Interviewer: An isoleucine on the last helix of the target sits in the middle of this site. The target is a thioredoxin domain-containing protein from Mycoplasmatota, possibly just one domain of it, and the binder is a 74-residue helical minibinder.

Target sequence: METIKSYEQFEKIVKKELIILIAKTRDCVVCNPLSNKLNEFMKEYKSIPHYQVYLEEIPLFQGQHLVFTVPTILVFSEGKEILRESRFIDFNKIQRLFDIYLN

Starting binder: SVNIDEMSKEELKEFAERMLEVMKDLELDENDPKYQEVEELVSDVMADDLSIEEMKEKAKKALRLLKQLILEKQ

Co-folded model of the target and the binder:
Amino acid sequence: METIKSYEQFEKIVKKELIILIAKTRDCVVCNPLSNKLNEFMKEYKSIPHYQVYLEEIPLFQGQHLVFTVPTILVFSEGKEILRESRFIDFNKIQRLFDIYLN
Amino acid sequence: SVNIDEMSKEELKEFAERMLEVMKDLELDENDPKYQEVEELVSDVMADDLSIEEMKEKAKKALRLLKQLILEKQ
């Protein structure tokens, strides 16, 4: 999974039609299983790029997007956040959203 | 995932239902005229009293409007 390393990098990739990312921290034990599940889920959606961001490494991202809990999955379309999932992440919801974009 | 032009009538109805599910998942504004227009188009597709070509045209329009509505989400 590609790691976003700067806010400038994020600003370039977020302009795509559809992207998904997981916001996490290095000391988040439950973040690794979720990252693995996201990687597995994204095998069915190879045309949609997916990323991770470590919030302590890009504080501007945390502040600009108001990410107060980890892990958080965010979906963006054309520069705008269109879906946010945390705690009980429903991959069926993500799947339904992706399916209408890939038609 | 086949495109709309390749869908059967049953697939078109399922796709229309999926569009309604996404509208609820994303908690889109039910008072927006685009929301109401998408609902009407989807209802027409699900009623199945149209030709398959009319269903395809309504489904394409509904999808285009839905994507616009999603980008307008607050």

How do they meet?

Designer: That isoleucine, the target's Ile100, is surrounded by Phe15, Arg18 and Val22 from the binder's second helix and Leu63 and Leu66 from its fourth. Binder Arg18 and Asp25 form salt bridges with target Asp99 and Arg96, while binder Ile70 and Leu71 reach the target's strands. Every structure and binding effect here is a computed prediction rather than a measurement.

Interviewer: True or false: mutating the binder with F15N+L63A would boost its affinity.

Designer: False; predicted affinity falls sharply. Phe15 rests against target Ile100 and Asn103, and Leu63 against Ile100. Asn15 only grazes those partners, and Ala63 has no lasting contact. Removing so much nonpolar cover from Ile100 is the likely cost, though I can't divide it between the mutations.

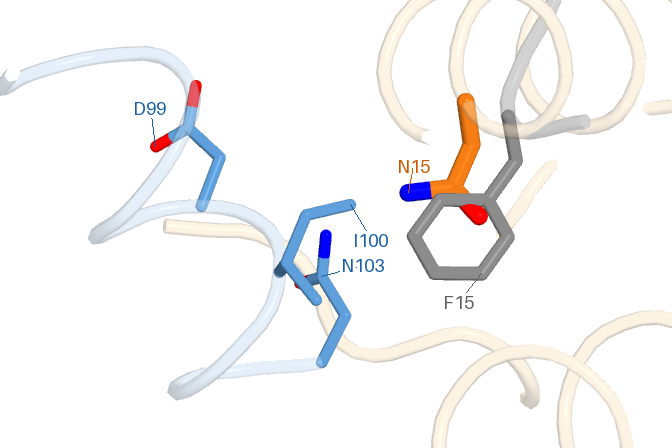
F15N beside target Asp99, Ile100 and Asn103, with the old side chain gray, the new one orange and target residues blue. Each close-up shows one of several predicted models, with close polar atoms joined by dashes; some don't hold up in repeat predictions, and the text doesn't count them.

Interviewer: Give me a call on L12A+P33E: keep, cut, or indifferent?

Designer: Indifferent; modelled binding is about flat. These positions, in the binder's second and third helices, make no stable target contact before or after. Binder Arg18 loses some packing against target Asp99, at no evident cost.

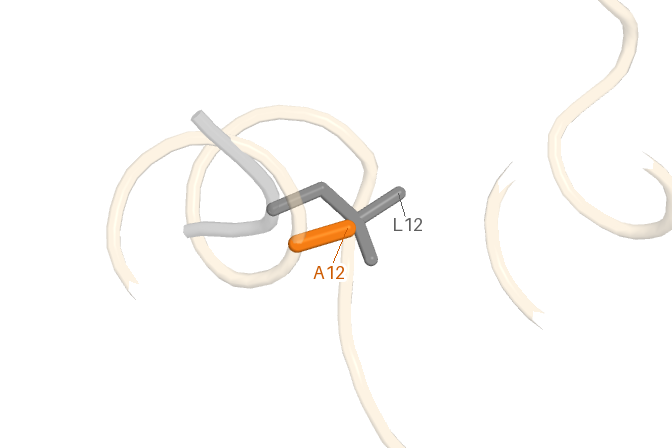
L12A, with no target residue near enough to draw.

Interviewer: Would ordering M7Q+D25W give me a better binder than I have now?

Designer: No, a much worse one by prediction, with no reliable placement on the target. Met7 is a loop residue without a stable contact, but Asp25 lies against target Lys93 and pairs with Arg96. A bulky, neutral tryptophan can't supply that charge pairing, which makes D25W the likelier culprit.

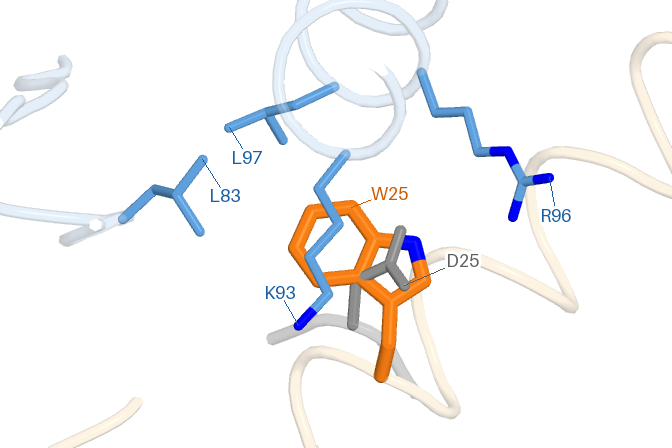
D25W near target Leu83, Lys93, Arg96 and Leu97.

Interviewer: What's the verdict on V22M?

Designer: Unfavourable, with far weaker predicted binding and no dependable docked structure. Val22 nestles among target Arg96, Leu97 and Ile100. Methionine is also hydrophobic but longer, so I infer that the space suits only a compact side chain.

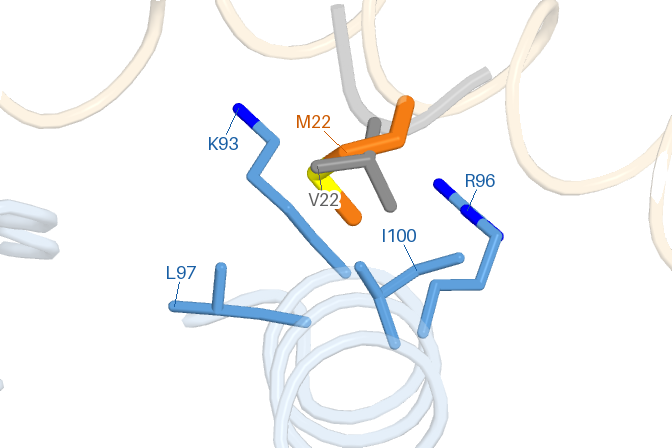
V22M among target Lys93, Arg96, Leu97 and Ile100.

Interviewer: Verdict on I4A+D25H+I70H?

Designer: Strongly detrimental in the prediction, which again leaves the binder's position uncertain. Ile4, in the first helix, has no settled contact to lose. But His25 gives up the negative charge facing target Arg96, and His70 puts a polar ring where isoleucine meets target Ile82 and Tyr101. Either could be responsible.

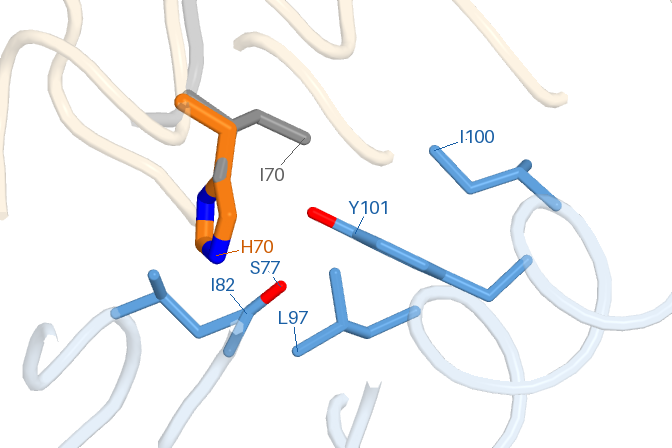
I70H laid onto the earlier design's pose, near target Ile82, Leu97, Ile100 and Tyr101.

Interviewer: What does F15I+E21G+L71F do to binding?

Designer: It's predicted to weaken binding greatly. Ile15 only brushes the target's Ile100 and Asn103, and Gly21 gives up most of the glutamate's contact with target Arg96 while probably loosening the helix. Phe71 retains the backbone hydrogen bond to target Lys80 and leans on that residue, but leaves Ser77 and Glu78. The losses come together, so none can be singled out.

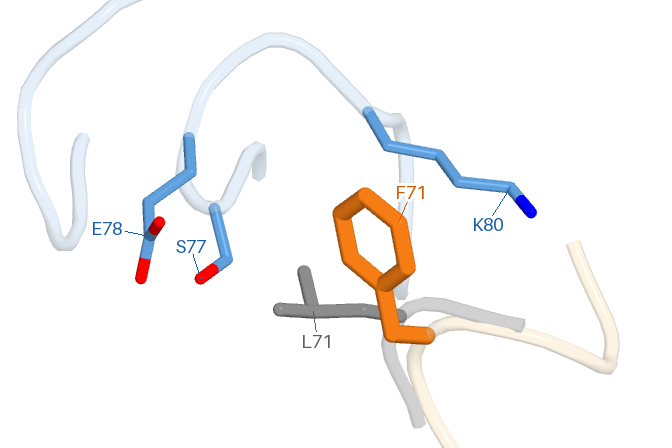
L71F beside target Ser77, Glu78 and Lys80.

Interviewer: True or false: S1A+K73G would raise affinity.

Designer: False; computed affinity stays about level. Ala1 picks up a contact with target Leu102, while Gly73 drops the lysine's faint touch on target Ile82. Both sit at the binder's ends and seem to matter little here.

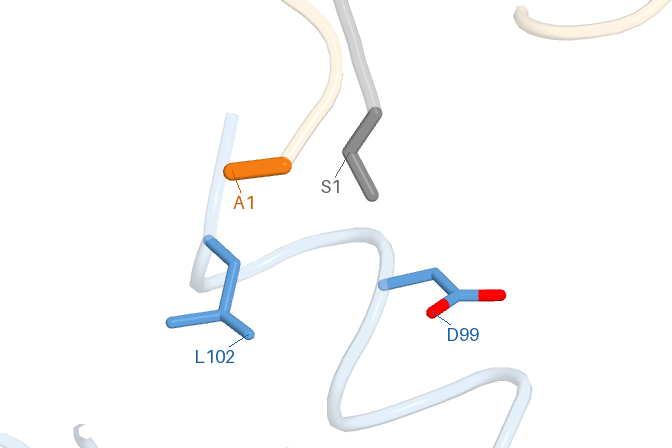
S1A near target Asp99 and Leu102.

Interviewer: Your call on R18K: keep, cut, or indifferent?

Designer: Keep; predicted binding improves. Lysine preserves the arginine's salt bridge to target Asp99 and its packing on Asp99 and Ile100, and adds contact with Arg96. The slimmer side chain may fit better along the target helix while offering the same charge. This becomes the running best.

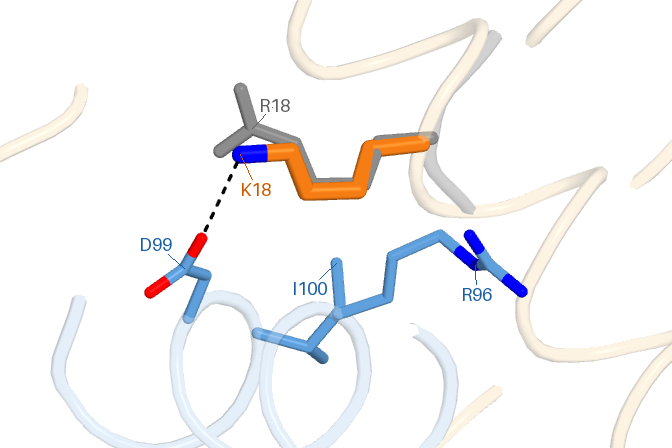
R18K against target Arg96, Asp99 and Ile100.

Interviewer: Would adding Q74N give me a better binder?

Designer: No, an equivalent one is expected. Neither amide holds on to the target from the binder's last position. Neighbouring Lys73 gains a backbone hydrogen bond to target Lys80, without a clear benefit, so the running best stays.

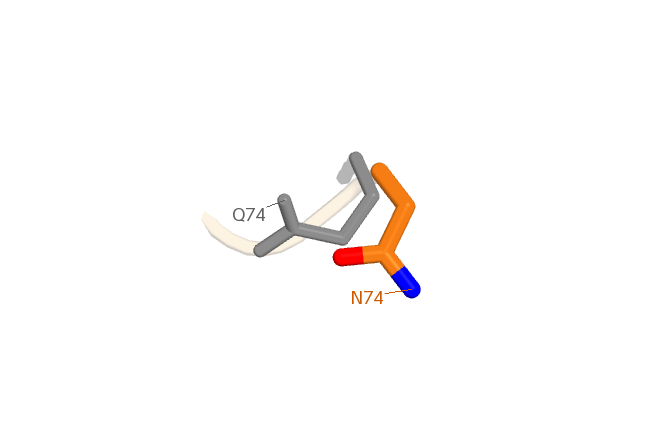
Q74N, with no target residue within drawing range.

Interviewer: What's the verdict on S1L+D25P?

Designer: Unfavourable: modelled binding is much weaker, and no trustworthy complex emerges. Ser1, which now touches target Leu102, tolerated alanine earlier, though leucine is larger. Proline at 25 removes the salt bridge to target Arg96 and probably distorts the second helix. I suspect the proline, but Asp25 is never changed alone in these comparisons.

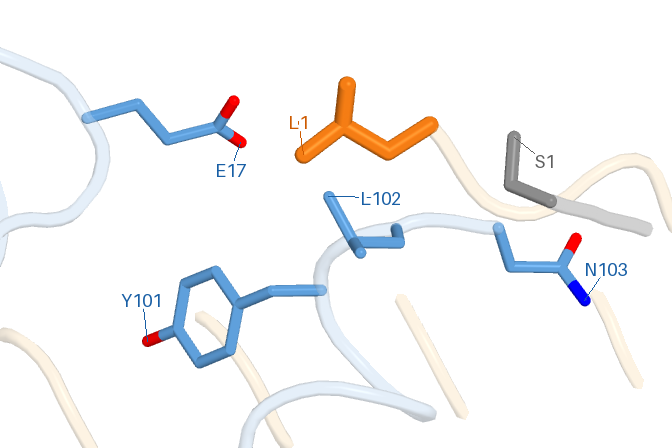
S1L laid onto the earlier design's pose, near target Glu17, Tyr101, Leu102 and Asn103.

Interviewer: Verdict on E6K+E37I+Q74N?

Designer: Neutral, as predicted binding goes. Positions 6 and 37, in the first and third helices, stay off the target, and Asn74 just skims target Lys80. Binder Leu71 loses its backbone hydrogen bond to Lys80, which suggests that bond is dispensable.

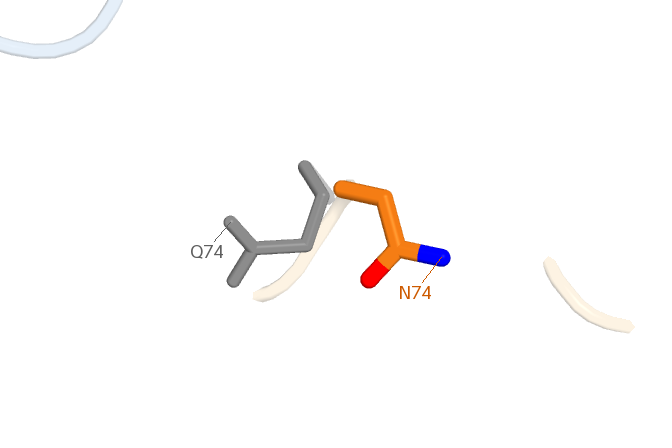
Q74N, shown without target residues because none is close enough.

Interviewer: What does E21D+L63P+L71F do to binding?

Designer: It weakens predicted binding severely, and the binder shifts on the target. Asp21 still touches target Arg96 but lacks the salt bridge Glu21 makes in the running best. Pro63 leaves target Ile100 and may kink the fourth helix. Phe71 moves from the target's Ser77 to Lys80 stretch into a patch of Leu18, Ile82, Leu97, Ile100 and Tyr101, while binder Phe15 loses Ile100 and Asn103. The new hydrophobic contacts apparently don't repay what is lost.

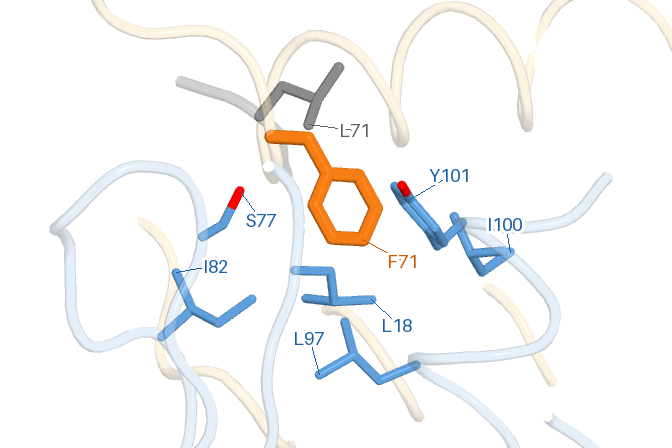
L71F with the old binder laid onto the new pose, near target Leu18, Ile82, Leu97, Ile100 and Tyr101.

Interviewer: True or false: N3K+E21Q would boost affinity.

Designer: True, predicted affinity goes up. Lys3, in the first helix, lightly touches target Leu102 as well as the Asn103 that asparagine already grazes. Gln21 keeps the glutamate's packing on target Arg96 without its salt bridge, so that charge pair looks unnecessary. The contacts don't explain the gain or assign it to one mutation. Both join the running best.

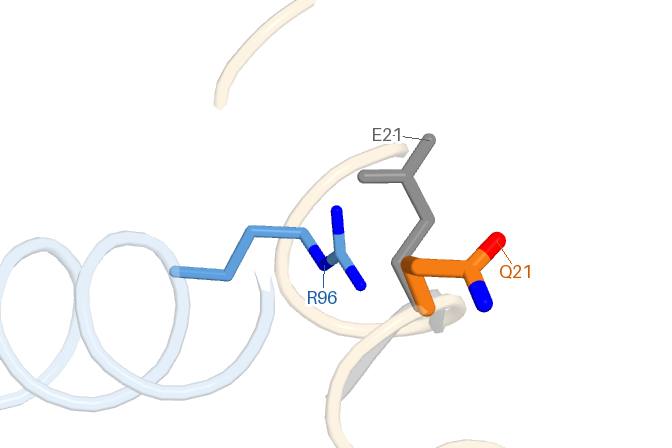
E21Q next to target Arg96.

Interviewer: Keep, cut, or indifferent on M7K+D32H+Q74N?

Designer: Keep; computed binding improves, and all three carry forward. Lys7 brushes target Asn103 just as methionine does, position 32 stays out of contact in its loop, and Asn74 gives up a faint touch on target Lys80. Binder Leu71 also loses its backbone bond to Lys80. None of that accounts for the improvement, and Q74N alone was neutral in an earlier background.

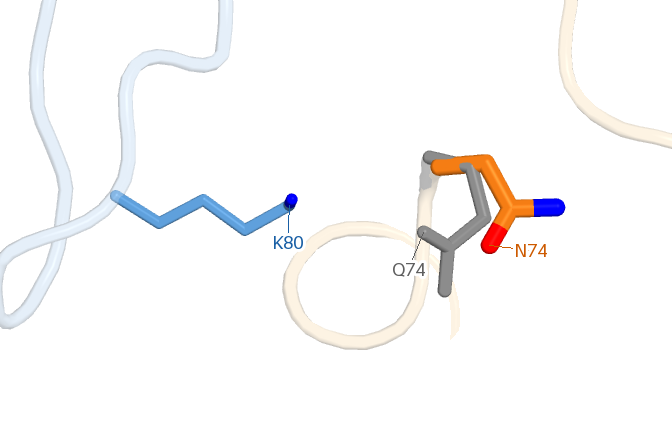
Q74N near target Lys80.

Interviewer: Would ordering K67E+K73S give me a better binder?

Designer: No, the prediction is a far worse binder with no convincing docking. In the running best, Lys67 lies on target Tyr101 and forms a salt bridge with Glu17, so glutamate would set one negative charge against another. Lys73 bonds to target Lys80 through a backbone hydrogen bond, and that position accepted glycine earlier. The charge reversal is therefore the more plausible cause.

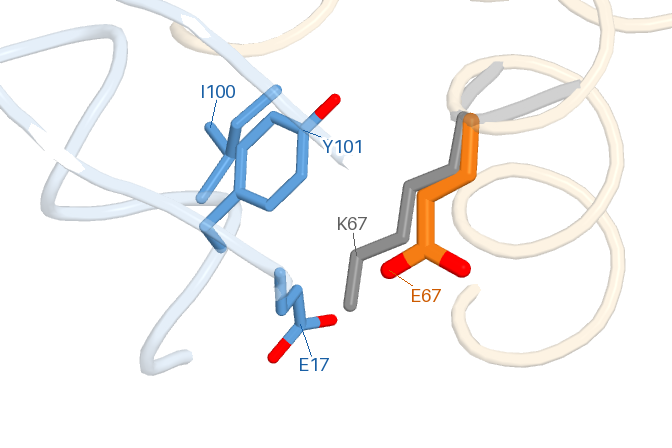
K67E laid onto the earlier design's pose, near target Glu17, Ile100 and Tyr101.

Interviewer: What's the verdict on F15D+L71D?

Designer: Unfavourable, with much weaker binding expected. Asp15 trades packing on target Ile100 and Asn103 for a hydrogen bond to Asn103. Asp71 makes a backbone bond to target Lys80 but loses leucine's packing on Ser77, Glu78 and Lys80. The bridge from binder Lys67 to target Glu17 also goes. Small charged groups seem poor substitutes for this much nonpolar surface.

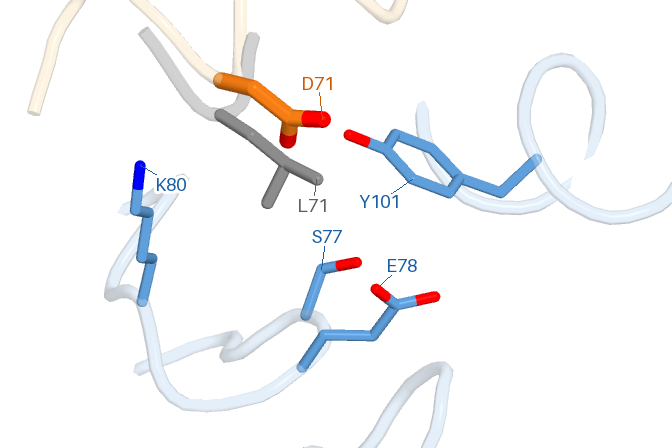
L71D near target Ser77, Glu78, Lys80 and Tyr101.

Interviewer: Verdict on E57A?

Designer: Neutral; modelled binding hardly moves. Position 57 belongs to the fourth helix but has no persistent target contact with either side chain, and alanine suits a helix well.

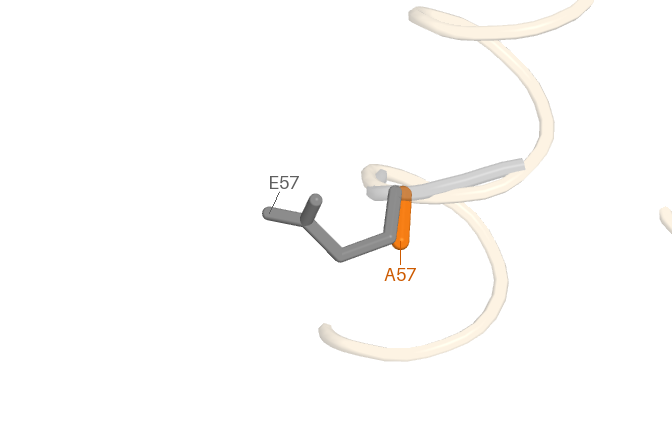
E57A, with no target residue close enough to show.

Interviewer: What does F15Y+L63F do to binding?

Designer: Nothing notable; predicted binding holds steady. Tyr15 keeps the ring against target Ile100 and Asn103 and adds a hydrogen bond to Ile100's backbone. Phe63 stays on Ile100 and exchanges Asn103 for target Tyr101, while binder Leu66 slips off Ile100. Large hydrophobic side chains still cover the isoleucine, which probably explains the tolerance. Neither mutation is adopted.

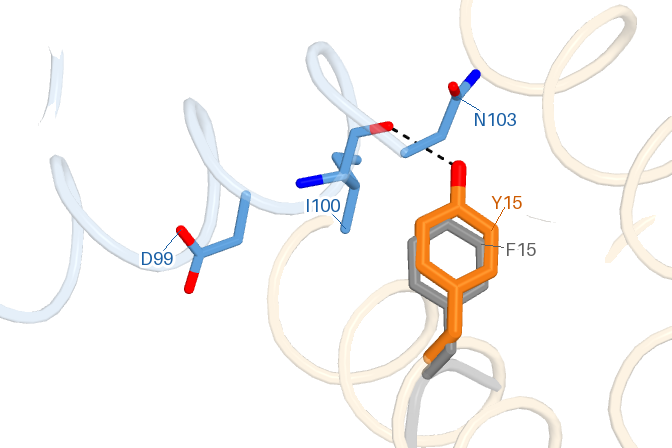
F15Y beside target Asp99, Ile100 and Asn103.

Interviewer: True or false: Q21R would increase affinity.

Designer: False; predicted affinity is about the same. Arginine packs on target Arg96 as glutamine does, despite bringing two positive charges close together. Packing seems to count for more than charge here. The running best keeps Gln21.

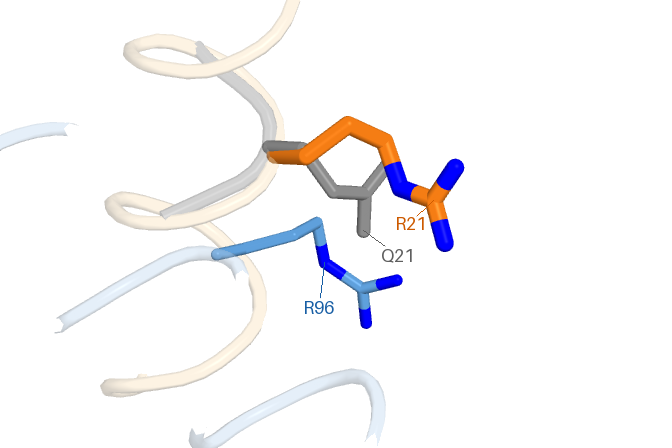
Q21R alongside target Arg96.

Interviewer: Which design comes out best overall?

Designer: The one carrying N3K+M7K+R18K+E21Q+D32H+Q74N. It is predicted to bind far better than the start, with a confidently modelled interface.

Final binder: SVKIDEKSKEELKEFAEKMLQVMKDLELDENHPKYQEVEELVSDVMADDLSIEEMKEKAKKALRLLKQLILEKN

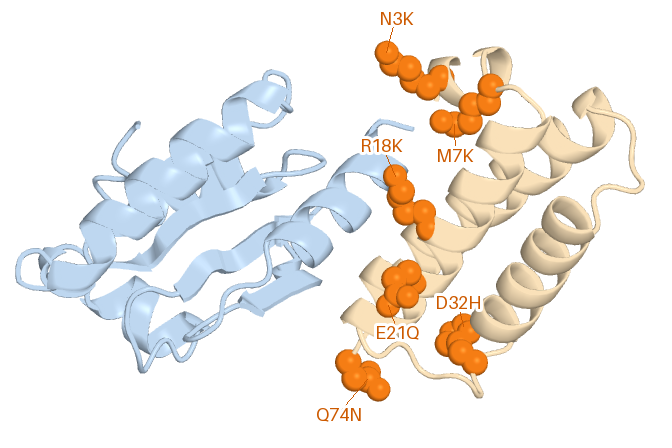
The whole final complex, with the target pale blue, the binder pale orange and side chains that differ from the start as orange spheres.

Interviewer: So what does this target want from a binder?

Designer: Above all, the predictions favour hydrophobic cover around the target's Ile100. That means an aromatic ring at binder position 15, compact valine at 22, and leucines at 63 and 66, with phenylalanine tolerated at 63 alongside Tyr15. Binder Leu26, Ile70 and Leu71 extend the packing onto the target's strands and nearby loop.

Around that core, they favour matched charges: binder Lys18 for target Asp99, Asp25 for Arg96, and Lys67 for Glu17. Position 21 appears to need a long side chain against Arg96, whatever its charge. Lys3 and Lys7 near the target's C-terminus arrive in improved designs, but their individual roles are unresolved.

The predictions argue against lengthening Val22, putting small or polar residues at 15, 63, 70 or 71, placing phenylalanine at 71, removing the acid at 25, reversing the charge at 67, or adding proline to the contacting helices. Only the Val22 warning rests on a single mutation; the others are inferred from combinations. An extra hydrogen bond is not expected to make up for lost packing.